Client: The target is the bacterial global cell cycle regulator GcrA-like protein: MKWTDRAVETLRMLWLEGVPARKIGQRLGGISRNAVIGKAHRLGLSKQNDPSKSEPSPKFVGTADLTDRMCRWPFGHPGEPEFRFCGKQRIAGRPYCAEHCALAYRGRSEEAA

The starting antibody Fv is: VH: QVQLVQSGAEVKKPGASVKVSCKAFGYTFTDSYTHWVRQAPGQGLEWVGWINPDSGRIRYAQKFQGRVTMTRDTSISTAYMELSRLRSDDTAVYYCARYDKYYSVNATDYWGQGTMVTVSS VL: DIQMTQSPSSVSASVGDRVTIACQASQSVDVLFNWYQQRPGKAPQLLIYKFFILNSGVPSRFSGSGSGTDFTLTINSLQPEDFATYYCQQDLGLPATFGGGTKLEIK

The predicted pose of the binder on its target:
Amino acid sequence: MKWTDRAVETLRMLWLEGVPARKIGQRLGGISRNAVIGKAHRLGLSKQNDPSKSEPSPKFVGTADLTDRMCRWPFGHPGEPEFRFCGKQRIAGRPYCAEHCALAYRGRSEEAA
Amino acid sequence: QVQLVQSGAEVKKPGASVKVSCKAFGYTFTDSYTHWVRQAPGQGLEWVGWINPDSGRIRYAQKFQGRVTMTRDTSISTAYMELSRLRSDDTAVYYCARYDKYYSVNATDYWGQGTMVTVSS
Amino acid sequence: DIQMTQSPSSVSASVGDRVTIACQASQSVDVLFNWYQQRPGKAPQLLIYKFFILNSGVPSRFSGSGSGTDFTLTINSLQPEDFATYYCQQDLGLPATFGGGTKLEIK
């Protein structure tokens, strides 16, 4: 399977949200659970244990509940009931938490030095 | 490859209706919203609305409420926009565009080629 | 509706120049702010999303910045393929709205 940049971004996003690998594969066009897990491992995401065992999941927040200290990474489509923000503590001076900063600033040369 | 292919140009008289199609390729149609945006000749972009192809839920700009109908046929991965009671200021290129439900981008990332609709007496 | 005021409406520049385009929203749009590039006779193409993140395949000479209501697109070292019209857009409020466009022309 050829992993496009868009598919890799989708995998990272859904994996960080705790979506089961089988459902991730379905959303990526029928990729097997094992292919998803293998790709997540190659991306360094596989340290996460079974999502069904996770303690508290990240608290997602609506627009009205978003504070200045919260990660502003959006999920869903505005105008739908499931639209929300990440809500984890953001990195000082940046709009996102550590995980979403890694997505947002990938390929920025100022980080390589 | 992600691609949206739209139906051909239309010439209509005032008072008629037009139905533009937008066929999706290279992605699961129901995993994305389809937006419609128009552009009058020499003018800027104007959002018309979107459809969620999975649920059929729609949202229209208030300006078009009552004249626009957005539908889809999931069996052929095609979205439709119908605009009724056409008038000369509806002359525009009408674009469809994909908004992915998996949300890493949160924007319309792939656009159709556009459909010119000309309304003249 | 959230009004998007884009300036300038046109700019004439040479290859190698630095160009800055501004866009102001009438109320906060948080991070749900995008830039599109449109070449003559073509559909718009997503350039920047979440106000600063480059879409896949967009050269690093493009950058976005801003917060809440005030946003800027910068093109460093302008190239011949950059002569196009640029649109800002918000997609937090209904209806989604675009700026009036900035036509970038070769001098």

Consultant: All structures and outcomes here are computed predictions, judged at the binding interface, rather than measurements.

Client: Numbering each chain sequentially, with HC for heavy, LC for light and no prefix for the target, what does HC K101->P + HC Y102->P + HC N106->Y do?

Consultant: Predicted affinity decreases. In CDR-H3, HC P102 loses the tyrosine's packing against R27, while HC 101 stays out of contact. HC Y106 trades P74 packing and a hydrogen bond to the G76 backbone for packing against F75 and G76. The pose shifts, and the salt bridge from LC D30 to R72 breaks.

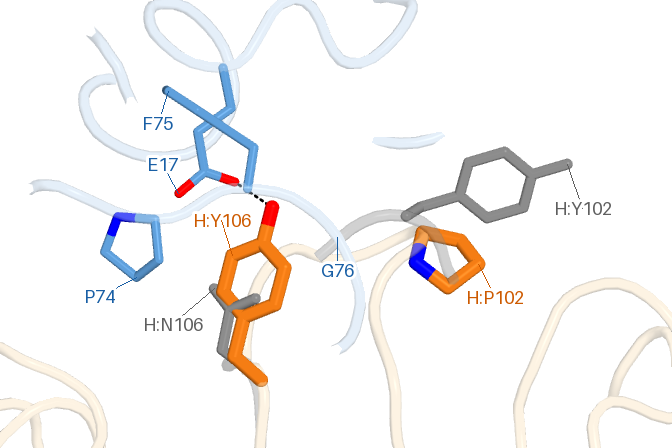
HC Y102->P + HC N106->Y near E17 and P74 to G76, with old side chains gray, new ones orange and target residues blue. Here and below, any dashes link polar atoms that lie close in one sampled model; the text goes by what most predictions agree on, which may be fewer bonds.

Client: And HC N106->Y + LC D91->I?

Consultant: The calculation disfavors it. In a shifted pose, HC Y106 hydrogen-bonds to E17 and lies against F75 and G76, again giving up the G76 backbone bond. LC 91, in CDR-L3, only grazes P78 with either side chain.

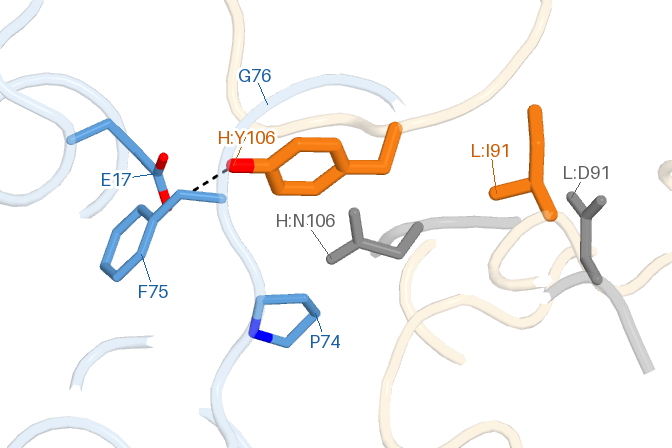
HC N106->Y + LC D91->I, with E17, P74, F75 and G76.

Client: What about HC K101->P + LC N55->Q?

Consultant: Predicted affinity is about unchanged, so the start remains the incumbent. The pose moves, and HC P101 gains a backbone hydrogen bond to G76 and packing against G76 and H77, without evident benefit. LC 55 makes no lasting contact before or after.

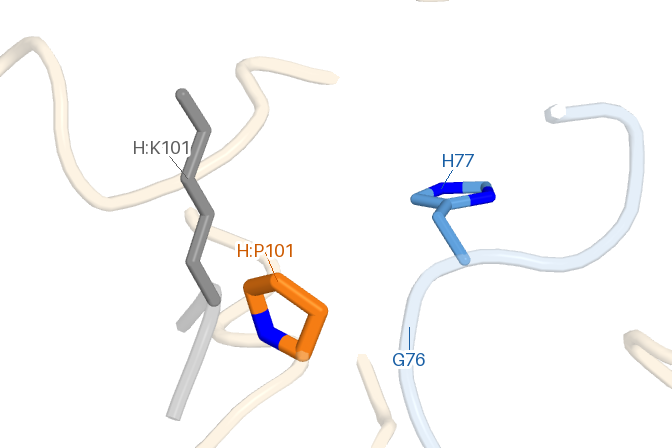
HC K101->P beside G76 and H77.

Client: How does HC N106->Y + LC N55->Q fare?

Consultant: It brings a predicted loss. HC Y106 keeps P74 packing but exchanges the G76 bond for one to E17. Since LC Q55 remains out of contact, the tyrosine is the likelier cause in this setting.

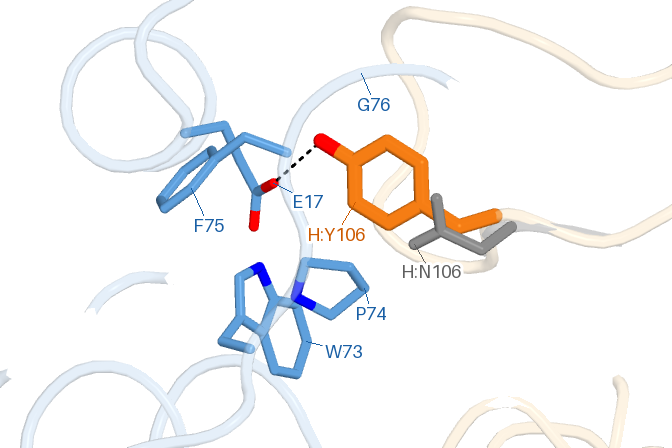
HC N106->Y with E17 and W73 to G76.

Client: And HC Y102->P + HC S104->G + HC N106->Y?

Consultant: Predicted affinity decreases. HC P102 leaves R27 and merely brushes T10, while HC 104 moves its faint contact from W73 to M13. The pose shifts, and HC Y106 bonds to both E17 and the P74 backbone. Those bonds may not repay the lost packing, and glycine may loosen the loop.

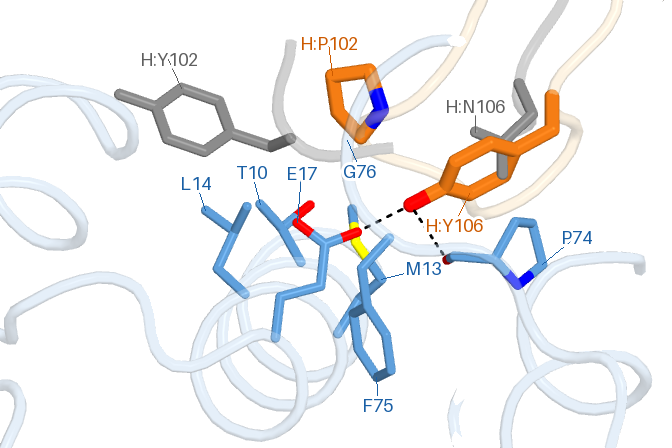
HC N106->Y + HC Y102->P near T10, M13, E17 and P74.

Client: What happens with HC N106->Y + LC F52->D?

Consultant: Predicted affinity increases, and this design becomes the incumbent. HC Y106 bonds to E17 and rests on P74 in a shifted pose. In CDR-L2, LC F52 lay against Y96, A104 and Y105, with a backbone bond to R108; LC D52 keeps only the Y105 packing. The earlier losses with HC Y106 point toward the aspartate or the pairing, though its reduced contacts don't explain the gain.

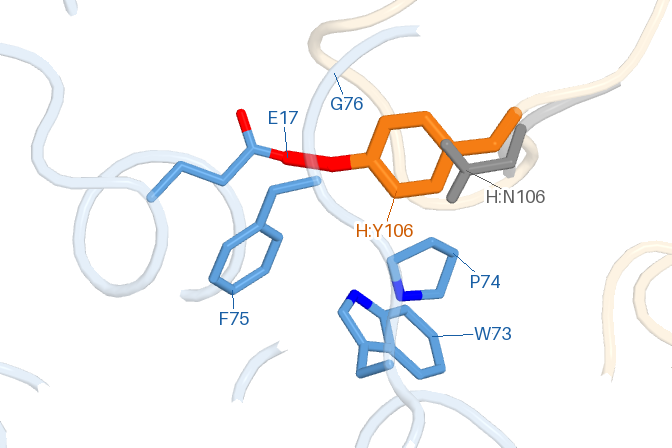
HC N106->Y beside E17 and W73 to G76.

Client: From there, what about HC Y103->L + HC Y106->N?

Consultant: The prediction is level, so neither edit is kept. HC L103 packs against R27 as the tyrosine did, and HC N106 recovers its G76 backbone bond in place of the E17 bond. This suggests the preceding gain doesn't depend on HC Y106.

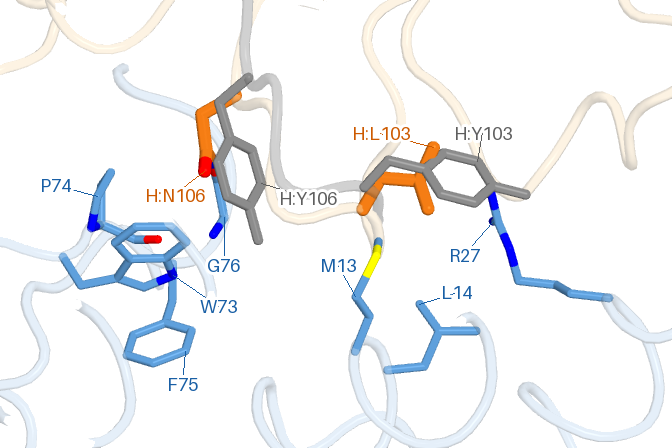
HC Y106->N + HC Y103->L near R27, P74 and G76.

Client: And HC Y99->F + HC Y102->P?

Consultant: Predicted affinity holds about steady, and the incumbent stays. HC F99 loses the tyrosine's bond to the G76 backbone but keeps H77 packing and adds P78. HC P102 gives up L14 and V19 and just grazes E17. New bonds from HC Y106 to the P74 and G76 backbones may compensate.

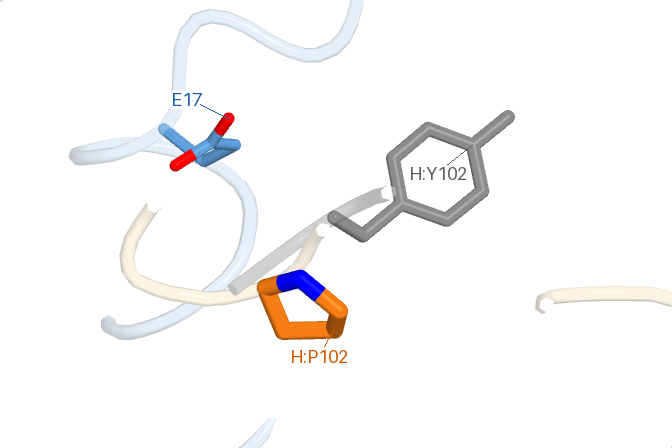
HC Y102->P beside E17.

Client: What does HC N52->K + HC S104->D + LC L92->W do?

Consultant: It is disfavored by the calculation. In CDR-H2, HC K52 loses the asparagine's hydrogen bond to E80 and forms no salt bridge, despite its complementary charge. HC D104 loses close packing against M13 and W73, nonpolar neighbors that may suit a charge poorly. LC W92 leaves F83 for T63 and F85. Any of these could contribute.

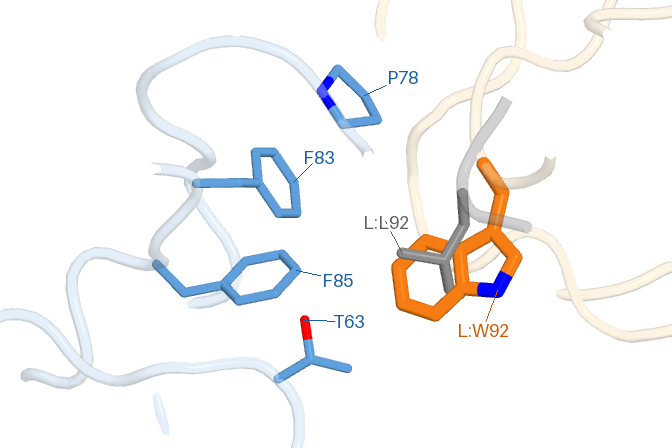
LC L92->W among T63, P78, F83 and F85.

Client: How about HC H35->V + HC R57->L + LC V31->W?

Consultant: The predicted loss is large. HC V35 cannot make the histidine's hydrogen bond to H77, and HC L57 forfeits the salt bridge to E80. LC W31 keeps R72 packing and adds P95, and the pose shifts. Removing two polar partners from one target loop is a plausible cause, though no edit is isolated.

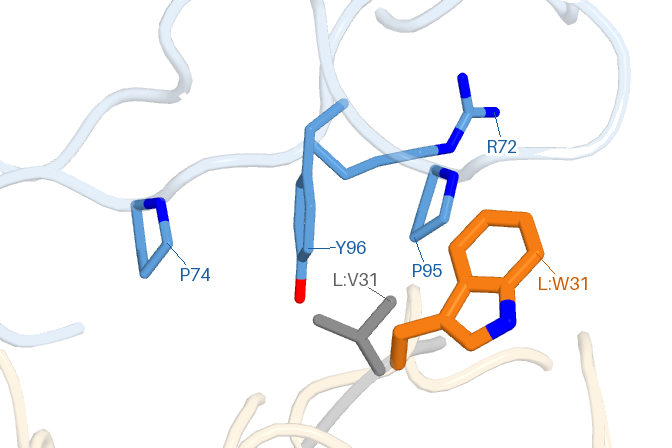
LC V31->W with R72, P74, P95 and Y96.

Client: And HC D31->W + HC Y33->H?

Consultant: The calculation has no real preference, so the incumbent stands. In CDR-H1, HC H33 reproduces the tyrosine's packing against H77 and E80 and its hydrogen bond to E80. HC W31 reaches R27, where the aspartate had no lasting contact, for no apparent net benefit.

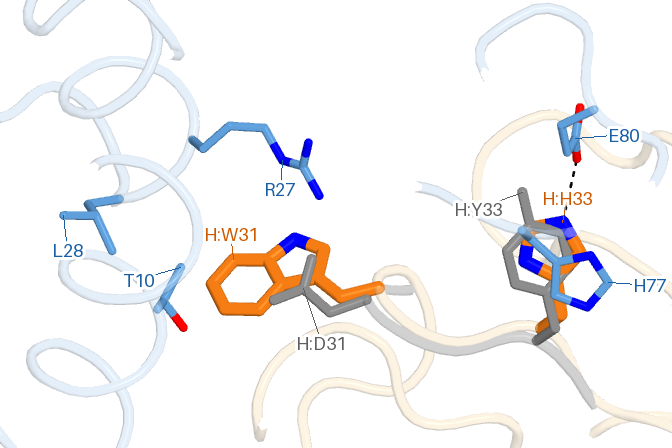
HC Y33->H + HC D31->W near R27, H77 and E80.

Client: What about HC Y103->K + LC D52->I + LC S56->K?

Consultant: Predicted affinity decreases sharply. HC K103 replaces packing against R27 with a nearby positive charge, which probably repels it. LC I52 scarcely reaches Y105, and LC K56 loses the serine's faint contact with E111. The pose also shifts, so repulsion may be only part of the cause.

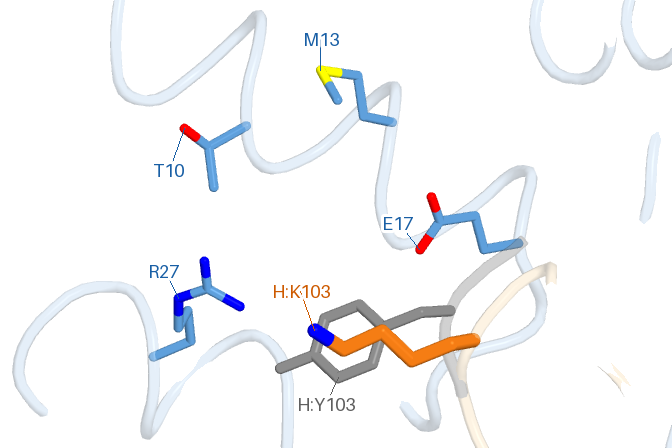
HC Y103->K with T10, M13, E17 and R27.

Client: How does HC Y102->L + HC S104->N + HC Y106->H fare?

Consultant: It gives a predicted gain, and all three edits carry forward. HC L102 keeps L14, a natural partner for leucine, and swaps V19 for R27. HC N104 retains M13 but releases W73. HC H106 stays against P74 and bonds to its backbone instead of E17. The smaller ring may fit this loop better, but the credit belongs to the set.

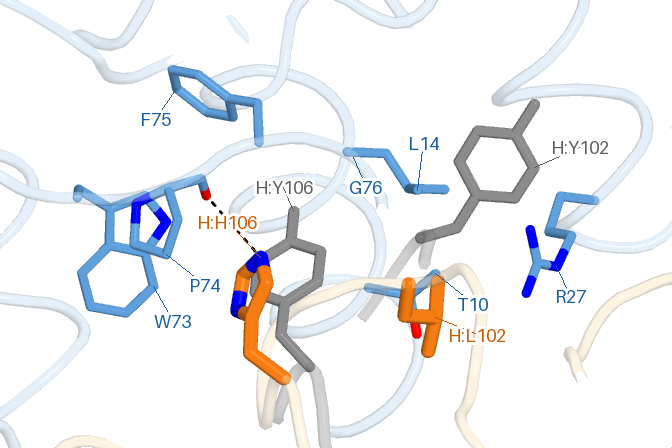
HC Y106->H + HC Y102->L near L14, R27 and P74.

Client: And HC Y99->K + LC D91->L?

Consultant: The calculation disfavors it. HC K99 still lies against H77, and LC L91 skims P78 as the aspartate did. Contacts even appear elsewhere, so they don't explain the loss. Partly burying a lysine may be costly.

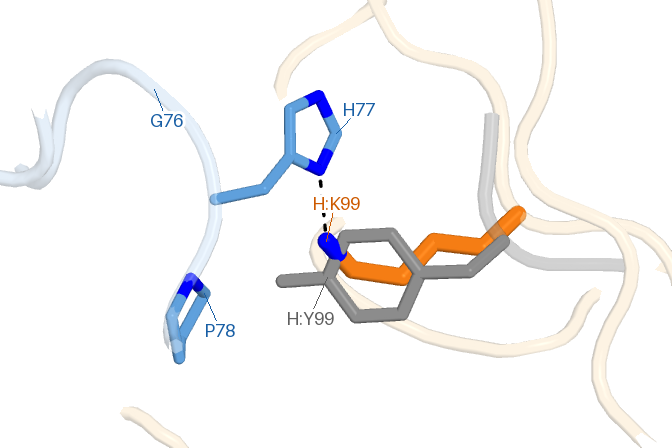
HC Y99->K beside G76, H77 and P78.

Client: Which design is best overall?

Consultant: It carries HC Y102->L + HC S104->N + HC N106->H + LC F52->D, a large predicted gain over the start, with moderate confidence in the modelled interface: VH: QVQLVQSGAEVKKPGASVKVSCKAFGYTFTDSYTHWVRQAPGQGLEWVGWINPDSGRIRYAQKFQGRVTMTRDTSISTAYMELSRLRSDDTAVYYCARYDKLYNVHATDYWGQGTMVTVSS VL: DIQMTQSPSSVSASVGDRVTIACQASQSVDVLFNWYQQRPGKAPQLLIYKFDILNSGVPSRFSGSGSGTDFTLTINSLQPEDFATYYCQQDLGLPATFGGGTKLEIK

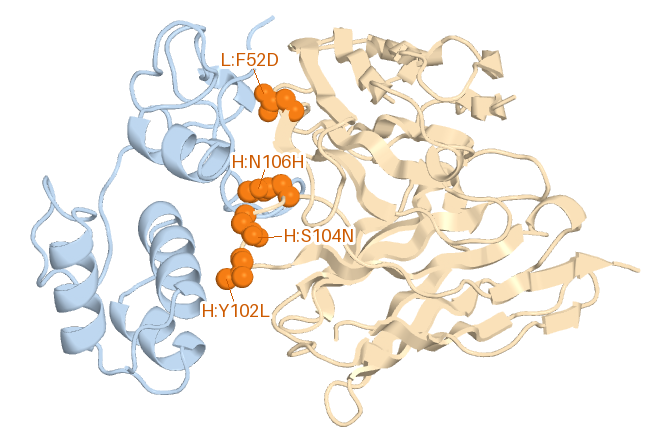
The final complex, with the target pale blue, the binder pale orange and the changed side chains as orange spheres.

Client: What does this target want from a binder?

Consultant: The predictions favor polar and aromatic partners for the loop from P74 to E80. HC H35 hydrogen-bonds to H77, HC N52 and HC R57 hold E80, and rings at HC 33, HC 50 and HC 99 pack around H77. Histidine appears tolerated at HC 33 and phenylalanine at HC 99, whose G76 bond seems dispensable.

In CDR-H3, they favor HC L102 and HC N104 against the helical residues L14, R27 and M13, together with HC H106 on P74. On the light chain, they favor aspartate at LC 52 beside Y105, in a design that keeps LC D30 paired with R72 and LC L32 and LC L92 against F83.

They disfavor designs that strip the polar partners from H77 and E80, place lysine at HC 99 or HC 103, or make LC 91 hydrophobic, though each warning rests on combined edits. Extra contacts alone don't reliably raise predicted affinity.